Binding this target, a DUF4258 domain-containing protein from bacteria, means covering a surface with several characters at once. Its center is greasy and aromatic, with leucine, phenylalanine and tryptophan side chains on helices. Lysine and arginine give one flank a positive charge, while aspartates lie elsewhere in the site. Nearby strands and loops, rich in glycine, expose backbone that can form hydrogen bonds. A binder must bury the greasy center without leaving charges unmatched around it.

The binder was an antibody Fv, with heavy chain H: and light chain L:. All structures and binding outcomes described here were computed; none was measured in a laboratory. Residues are numbered sequentially along each chain, and those without a prefix belong to the target.

Target sequence: MPILSLKSARSKIREILQGGHSTVFPTVHCKERMIERNVQMDDLLHLLFWGTVEHGQELDDKAQNIFRVTGGDIEGEPLIVVVQIVIEDNRLNCISVF

Starting binder sequence: VH: QVQLQESGPGLVKPSETLSLTCAVSGYSVSSIPYLGWIRQPPGKGLEWIGSILLRGYTYYNPSLKSRVTISVDTSKNQFSLKLSSVTAADTAVYYCAGADYGSSGLANWGQGTLVTVSS VL: QSVLTQPPSVSAAPGQKVTISCSGSSSNIGGYYVSWYQQLPGTAPKRLIYDNSDRASGIPDRFSGSKSGTSATLGITGLQTGDEADYYCGTIGSGDTWVFGGGTKLEIK

This is the structural model for those sequences.
Amino acid sequence: MPILSLKSARSKIREILQGGHSTVFPTVHCKERMIERNVQMDDLLHLLFWGTVEHGQELDDKAQNIFRVTGGDIEGEPLIVVVQIVIEDNRLNCISVF
Amino acid sequence: QVQLQESGPGLVKPSETLSLTCAVSGYSVSSIPYLGWIRQPPGKGLEWIGSILLRGYTYYNPSLKSRVTISVDTSKNQFSLKLSSVTAADTAVYYCAGADYGSSGLANWGQGTLVTVSS
Amino acid sequence: QSVLTQPPSVSAAPGQKVTISCSGSSSNIGGYYVSWYQQLPGTAPKRLIYDNSDRASGIPDRFSGSKSGTSATLGITGLQTGDEADYYCGTIGSGDTWVFGGGTKLEIK
């Protein structure tokens, strides 16, 4: 499984997003966090497309292609998503929002 | 390389609908992640009109939203603008522009086409 | 009124340097990548800088970009008469609205 650079991750996220909401998979935990923050799927699409891609903070995040994407929701309020890029499945696993 | 070319009437009468087409070549219009229309009144700055994101999410400048329609024709590989109920204030050079996947901002721009709104 | 604020004009002599500022907010520049565009007289805009500081293909290294907080800066060194143009910053804003600065006219004296 290739380890993505920040620039490659950003490009891959945008390529996967061409499938729209059907390529974005929030975990159960992420869905709970989205409810708490009043974050909708359109807010995730906005953030994932426009946001700044940063390395994840855990020791093994690089090996799993887990990144933080920082920016805001559609309303302009700050938002961060922790996302795993699953290249072979052409999908984005959203692990949490902050 | 993605190439963009605007076309349409250069003169439109007040109260009518301005219609422009952006021909896309070198890439499928449905595969470009973000395509937008921008205008520039003579001697003034750039004003974003509206865009299509990904598979057809459309967004419009709130000041123009009631009068703007943007659409894609995948069979002709074209991206279109309609602006209804035009006035002299809509006289401008109109540009289409598009993003790519690997970099921010509007990587590709058409040459622009002047549209004059006059009786 | 532009969402992003730029000085209306700047001027300098050939060979000198200038900076052009672009001031926004946490909902645009503060959260997102900034890009810069050059518009030579009578021509379409051309992207100079993307991802805050990366030069577009073919852009000489005397053009530079940076971002700090809610502000971005375009730097141009070794000014040439061919640099006389309008310069715009741009980024995404709230509601998936694209925003440009008001533009800065660079005059070479």

At the start, the heavy chain covered Leu45, Phe49 and Trp50, largely through H:Pro33, H:Tyr34, H:Leu53, H:Leu54 and H:Tyr57. On the light chain, L:Asp51 and L:Asp54 formed salt bridges with the basic flank, and L:Tyr32 and L:Tyr33 reached the strands and loops. Each step below was compared with the incumbent, the best design so far.

### Step 1: H:G102Y and L:D96Y

H:Gly102, in CDR-H3, made a backbone hydrogen bond to Arg10. L:Asp96, in CDR-L3, hydrogen-bonded to His46 and Trp50 and lay against His46. Both residues became tyrosine.

Per the model, binding moved upward relative to the starting design, and both changes were carried forward. L:Tyr96 now hydrogen-bonded to Asp43 and to the backbone of Ile74, and its ring covered His46, Asp73 and Ile74. H:Tyr102 made only slight contact with Arg10, Ser11 and Arg14. A likely contribution came from replacing an acidic side chain near two target aspartates with a neutral aromatic one, though the pair was tested together.

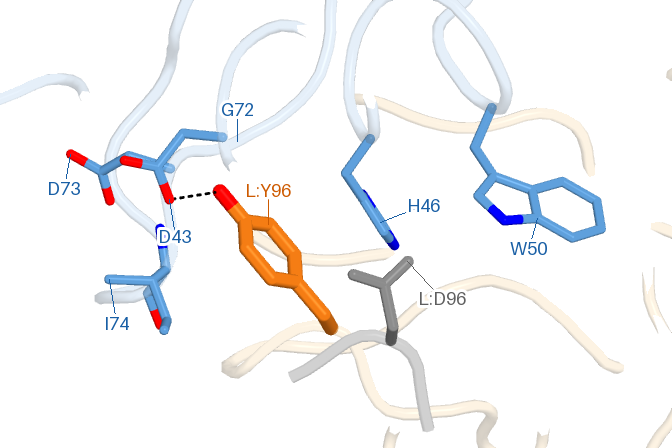
Close-up of L:D96Y, with the old side chain in gray, the new one in orange and target residues Asp43, His46, Trp50, Gly72, Asp73 and Ile74 in blue. Dashes in these pictures mark polar contacts in a single prediction; the description keeps to bonds found in a majority of the models.

### Step 2: L:I92L and L:Y96L

Both changes fell in CDR-L3. L:Ile92 lay against His46 and Trp50, while L:Tyr96 held the Asp43 and Ile74 contacts just described. Each became leucine.

For this binder, the pair was predicted to hinder binding severely, so the incumbent stayed. L:Leu92 kept Trp50 but lost His46. L:Leu96 still touched His46 and Ile74, but its hydrogen bonds were gone, as was the contact with Asp43. Leucine is greasy but has no hydroxyl, which probably made it a poor substitute for tyrosine at L:96.

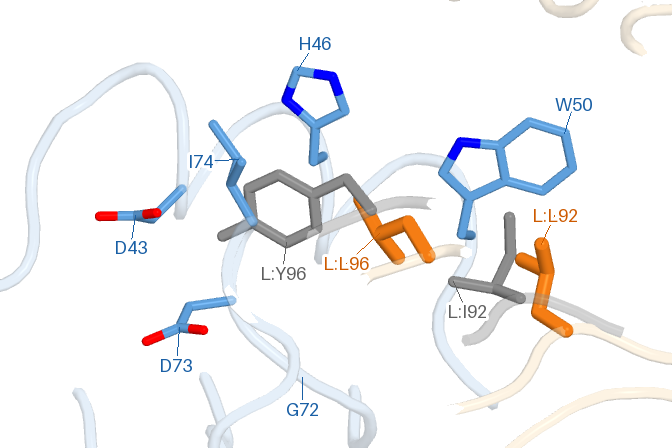
Close-up of L:Y96L and L:I92L, with target residues Asp43, His46, Trp50, Gly72, Asp73 and Ile74.

### Step 3: H:A99L and H:G105N

These CDR-H3 residues, H:Ala99 and H:Gly105, each made only marginal contact with Trp50. The changes put larger side chains at both positions.

The double variant probably bound the target much worse, and neither change was kept. H:Leu99 did gain a firm contact with Trp50, but H:Asn105 had no lasting one. Elsewhere, H:Ser103 lost its backbone hydrogen bond to Arg14, H:Leu54 lost Leu17, and H:Tyr57 exchanged Leu45 for Asp42 and His46. The added bulk may have disturbed the surrounding loops, at a cost greater than one new greasy contact could repay.

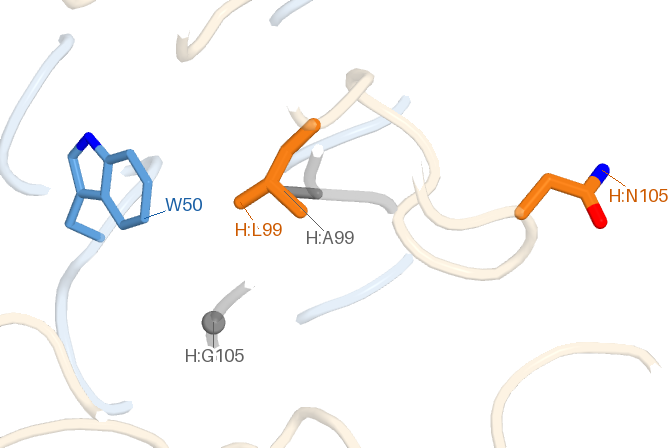
Close-up of H:A99L and H:G105N, with target residue Trp50.

### Step 4: L:G31Y and L:I92R

L:Gly31, in CDR-L1, made a backbone hydrogen bond to Thr52. L:Ile92 again lay against His46 and Trp50. The first became tyrosine and the second arginine.

Predicted affinity went up, and the variant became the incumbent. L:Tyr31 kept the backbone bond to Thr52, while its side chain covered Gly71, Gly72 and Pro78 and hydrogen-bonded to the backbone of Gly76. L:Arg92 hydrogen-bonded to His46 and stayed against Trp50. The new tyrosine probably helped by covering a surface that glycine, lacking a side chain, had left open. The separate contribution of L:I92R is unknown.

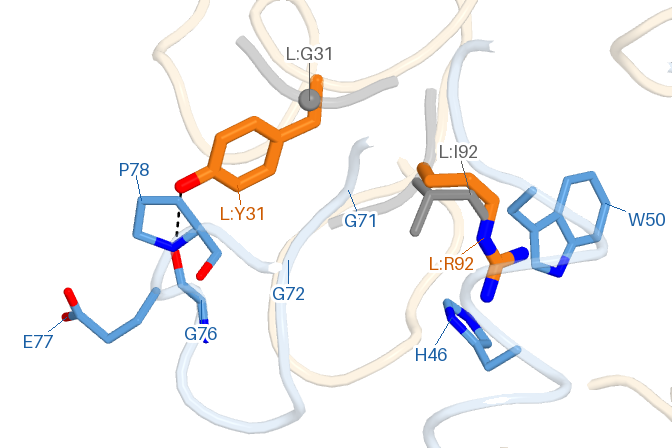
Close-up of L:G31Y and L:I92R, with target residues His46, Trp50, Gly71, Gly72, Gly76, Glu77 and Pro78.

### Step 5: H:S31I and L:Y96F

H:Ser31, in CDR-H1, sat at the margin near Gln18. L:Tyr96 hydrogen-bonded to Asp43 and lay against Asp43, His46, Asp73 and Ile74. The changes introduced isoleucine and phenylalanine.

The model placed this variant's binding far below that of the incumbent, which was retained. H:Ile31 still only grazed Gln18. L:Phe96 kept His46, Asp73 and Ile74 but lost Asp43 entirely. Phenylalanine is tyrosine without the hydroxyl, so the missing polar contact is a plausible part of the loss. H:S31I was present too, and several contacts from other residues also disappeared.

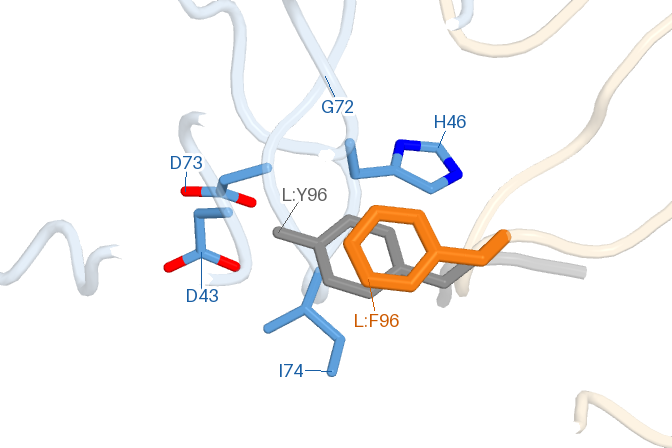
Close-up of L:Y96F, with target residues Asp43, His46, Gly72, Asp73 and Ile74.

### Step 6: H:S104Q and L:Y33K

H:Ser104, in CDR-H3, made minor contact with Arg10 and Arg14. L:Tyr33, in CDR-L1, lay against Thr52 and hydrogen-bonded to the backbone of Val53. They became glutamine and lysine.

Binding by this variant was predicted to trail the incumbent's by a wide margin, and the changes were dropped. The model settled on no reliable arrangement, so there are no new contacts to interpret. One plausible problem is that L:Y33K placed a positive charge near a basic part of the target.

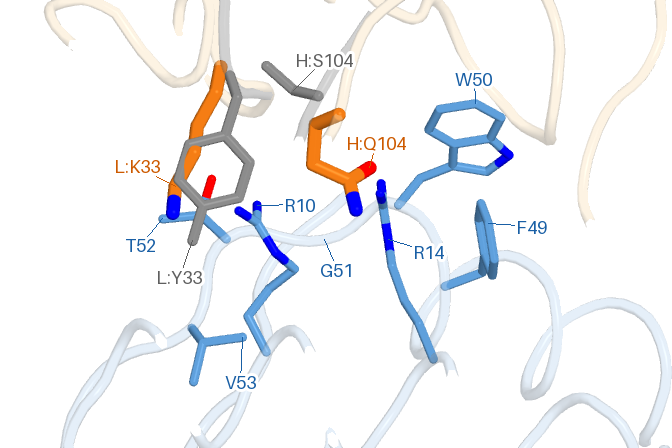
Close-up of L:Y33K and H:S104Q, with the variant laid onto the earlier design's pose and target residues Arg10, Arg14, Phe49, Trp50, Gly51, Thr52 and Val53.

### Step 7: L:R92Y and L:G95N

L:Arg92 hydrogen-bonded to His46 and lay against Trp50. L:Gly95, also in CDR-L3, just reached Ile74. The changes were to tyrosine and asparagine.

Per the model, binding moved neither up nor down, and the incumbent was left unchanged. L:Tyr92 lost the hydrogen bond but covered both His46 and Trp50, while L:Asn95 touched Ile74 as lightly as glycine had. An aromatic ring probably suits this aromatic patch about as well as arginine does, although H:Tyr102 also lost its contacts with Glu15.

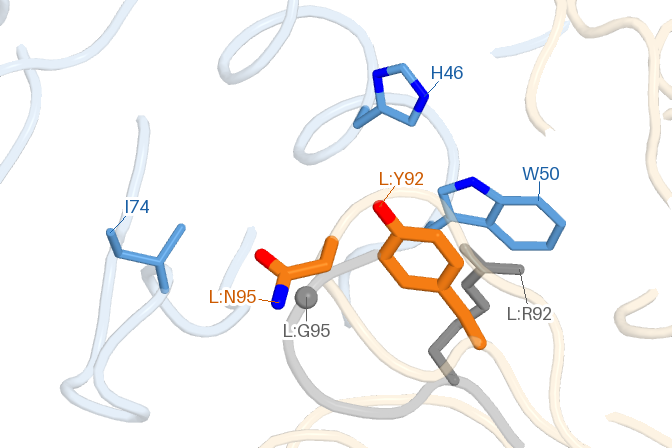
Close-up of L:R92Y and L:G95N, with target residues His46, Trp50 and Ile74.

### Step 8: L:Y31R and L:D54E

L:Tyr31 covered Gly71, Gly72 and Pro78 and hydrogen-bonded to the backbone of Gly76. L:Asp54, in CDR-L2, formed a salt bridge with Lys7. They became arginine and glutamate.

For this binder, the pair was predicted to hinder binding strongly, and it was not adopted. L:Arg31 kept most of the old contacts, losing only Gly72, but L:Glu54 kept no steady contact. Glutamate has the same charge as aspartate but a longer side chain, so the lost salt bridge suggests that length matters here. The test cannot separate the two changes.

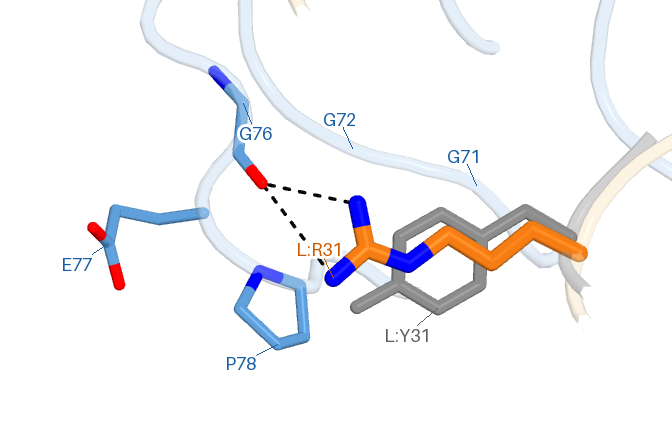
Close-up of L:Y31R, with target residues Gly71, Gly72, Gly76, Glu77 and Pro78.

### Step 9: H:Y59T and L:Y32V

H:Tyr59, in CDR-H2, lay against His46. L:Tyr32, in CDR-L1, covered Trp50, Gly51 and Gly71 and hydrogen-bonded to the backbone of Gly72. They became threonine and valine.

This variant probably bound the target much worse, so both tyrosines stayed. The predicted complex was too uncertain to yield contacts. The changes removed two aromatic rings, and valine cannot make a side-chain hydrogen bond, which may explain some of the loss.

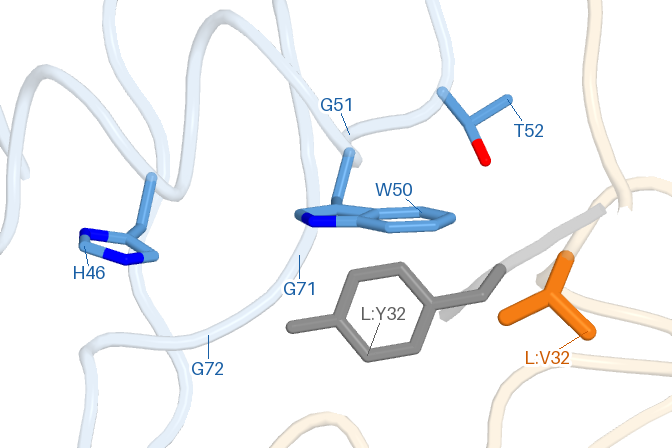
Close-up of L:Y32V, with target residues His46, Trp50, Gly51, Thr52, Gly71 and Gly72.

### Step 10: H:Y57K and L:D54L

H:Tyr57, in CDR-H2, lay against Asp42 and Leu45, and L:Asp54 held its salt bridge with Lys7. The changes were to lysine and leucine.

Predicted affinity went down by a large amount, and the incumbent stood. Again, no dependable pose emerged. Leucine carries no charge and so could not replace the salt bridge to Lys7, a likely reason for at least part of the drop.

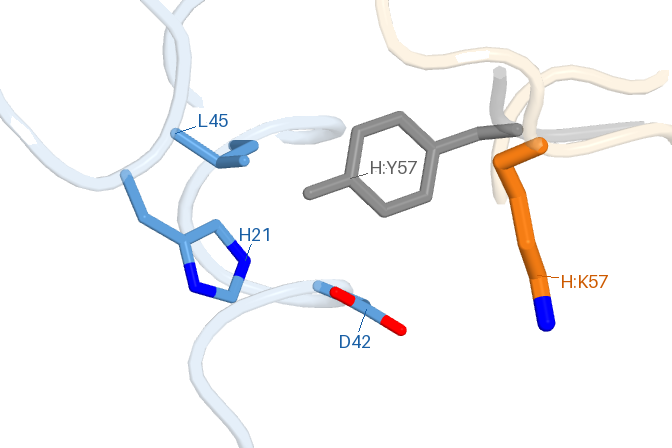
Close-up of H:Y57K, with the variant laid onto the earlier design's pose and target residues His21, Asp42 and Leu45.

### Step 11: L:Y31S and L:Y33N

Both positions lie in CDR-L1. L:Tyr31 covered the Gly71, Gly72 and Pro78 surface, and L:Tyr33 lay against Thr52 and hydrogen-bonded to the backbone of Val53. Serine and asparagine replaced them.

The model predicted much weaker binding than the incumbent's, and neither change was retained. It gave no trustworthy account of the new contacts. Both replacements are polar but small and lack a ring, so lost aromatic coverage is the simplest explanation.

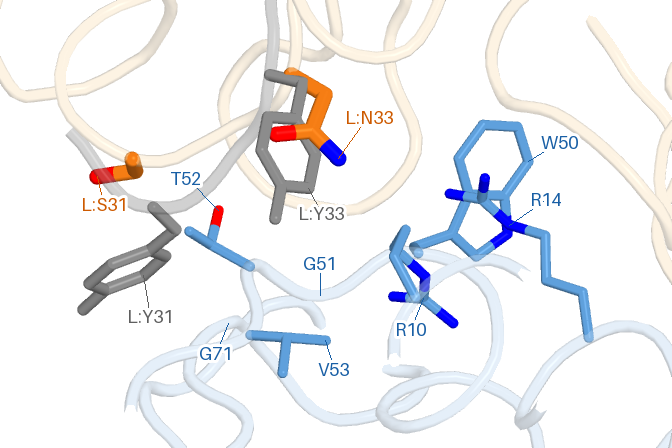
Close-up of L:Y31S and L:Y33N, with target residues Arg10, Arg14, Trp50, Gly51, Thr52, Val53 and Gly71.

### Step 12: L:Y31F and L:D51N

L:Tyr31 made the contacts already described, including the side-chain hydrogen bond to the backbone of Gly76. L:Asp51, in CDR-L2, formed a salt bridge with Arg10. They became phenylalanine and asparagine.

Binding by this variant was predicted to fall far short of the incumbent's, which remained in place. The interface could not be modelled with confidence. Each change removed a polar feature while largely preserving size: a hydroxyl at L:31 and a negative charge at L:51. Either loss could have contributed.

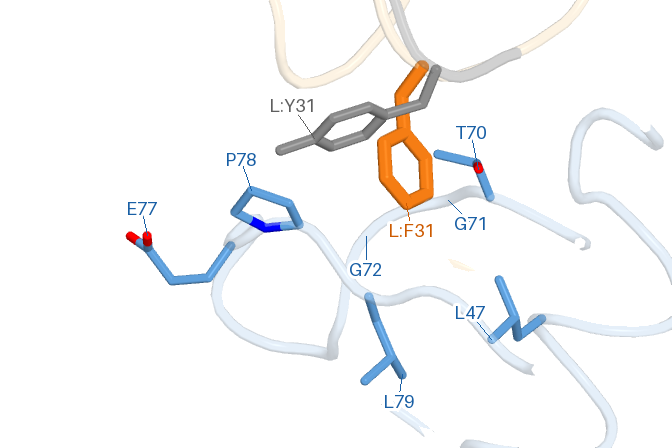
Close-up of L:Y31F, with the variant laid onto the earlier design's pose and target residues Leu47, Thr70, Gly71, Gly72, Glu77, Pro78 and Leu79.

### Step 13: H:D100I and L:D54W

H:Asp100, in CDR-H3, made a backbone hydrogen bond to Arg14. L:Asp54 again paired with Lys7. The changes were to isoleucine and tryptophan.

Per the model, binding moved steeply downward, and the changes were discarded. No contacts could be assigned with confidence. Both changes removed negative charge facing a basic flank, which probably weakened the match.

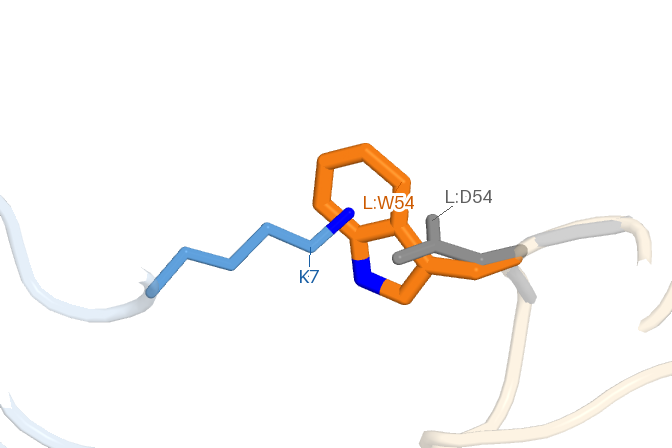
Close-up of L:D54W, with the variant laid onto the earlier design's pose and target residue Lys7.

### Step 14: H:S31R and L:G95A

H:Ser31 and L:Gly95 were both peripheral, near Gln18 and Ile74 respectively. They became arginine and alanine.

For this binder, the pair was predicted to hinder binding greatly, and the incumbent was kept. Neither new side chain held a steady contact. L:Tyr33 gained Arg10, but H:Leu54 lost Leu17 and Phe49, and H:Tyr57 lost Leu45. These shifts accompany the loss but do not show which change caused it.

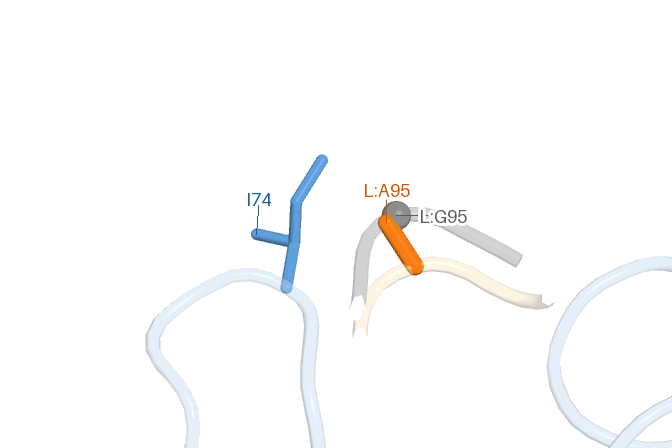
Close-up of L:G95A, with target residue Ile74.

### Step 15: H:L53F and H:Y102T

H:Leu53, in CDR-H2, lay against His46, Phe49 and Trp50. H:Tyr102 made a backbone hydrogen bond to Arg10, touched Ser11 and Glu15, and hydrogen-bonded to Glu15. They became phenylalanine and threonine.

The variant probably bound the target better, and both changes were carried forward. H:Phe53 kept all three contacts and added Leu45, whereas H:Thr102 retained only a slight one with Arg14. The larger aromatic side chain probably suited the greasy center better, apparently outweighing the contacts lost at H:102.

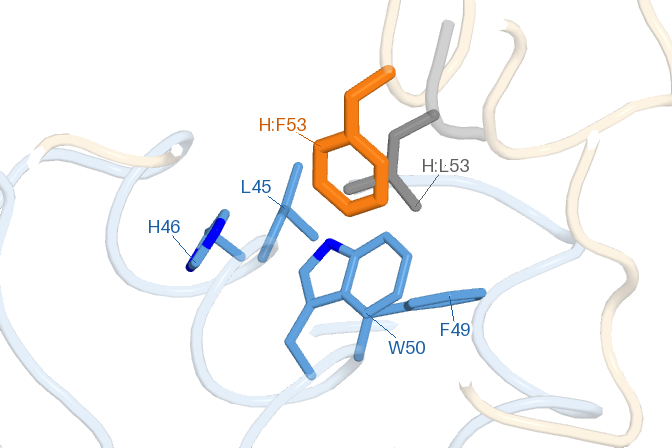
Close-up of H:L53F, with target residues Leu45, His46, Phe49 and Trp50.

### The final design

The variant from step 15 was the overall best, with predicted binding far better than the starting design's. It differed from the start by H:L53F, H:G102T, L:G31Y, L:I92R and L:D96Y.

Final binder sequence: VH: QVQLQESGPGLVKPSETLSLTCAVSGYSVSSIPYLGWIRQPPGKGLEWIGSIFLRGYTYYNPSLKSRVTISVDTSKNQFSLKLSSVTAADTAVYYCAGADYTSSGLANWGQGTLVTVSS VL: QSVLTQPPSVSAAPGQKVTISCSGSSSNIGYYYVSWYQQLPGTAPKRLIYDNSDRASGIPDRFSGSKSGTSATLGITGLQTGDEADYYCGTRGSGYTWVFGGGTKLEIK

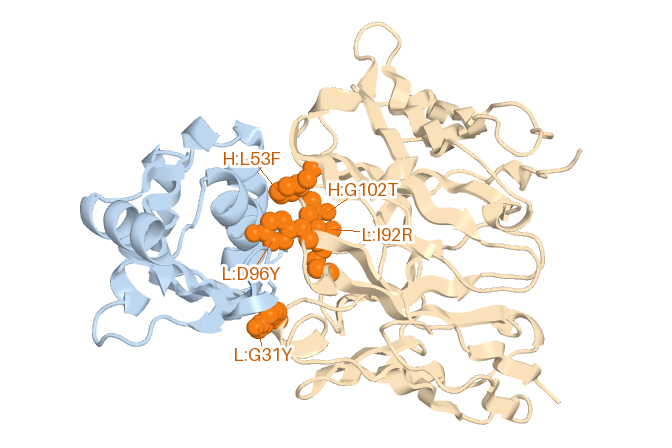
The whole final complex, with the target in pale blue, the binder in pale orange and the side chains that differ from the start as orange spheres.

### What this target wants from a binder

The predictions favored a broad aromatic surface over the target's greasy center. H:53 did best with phenylalanine, which spanned Leu45, His46, Phe49 and Trp50. H:Pro33, H:Tyr34, H:Tyr57 and L:Trp98 supported that region, though of these only H:57 was tested, and only in a pair.

On the light chain, tyrosine was the favored residue at L:31 and L:96, where both ring and hydroxyl appeared useful. Arginine, serine and phenylalanine all accompanied large losses at L:31, as did leucine and phenylalanine at L:96. Tyrosine also looked worth keeping at L:32 and L:33. Every one of these losses came from a paired change, so the lessons are strong suggestions, not isolated effects.

The basic flank called for acidic partners. L:Asp51 and L:Asp54 faced Lys7, Arg10 and Arg14 in the final model, and no replacement tried at either position was tolerated in its pair. Even glutamate failed to hold the contact at L:54.

Some positions were more forgiving. L:92 accepted arginine or tyrosine against His46 and Trp50, and L:95 tolerated asparagine in the same neutral pair. H:102 changed twice in improving pairs, so no particular side chain there is clearly required.

The predictions advise against trading the light-chain tyrosines for small or purely greasy residues, removing negative charge opposite the basic flank, or adding bulk to CDR-H3 merely to gain one more contact.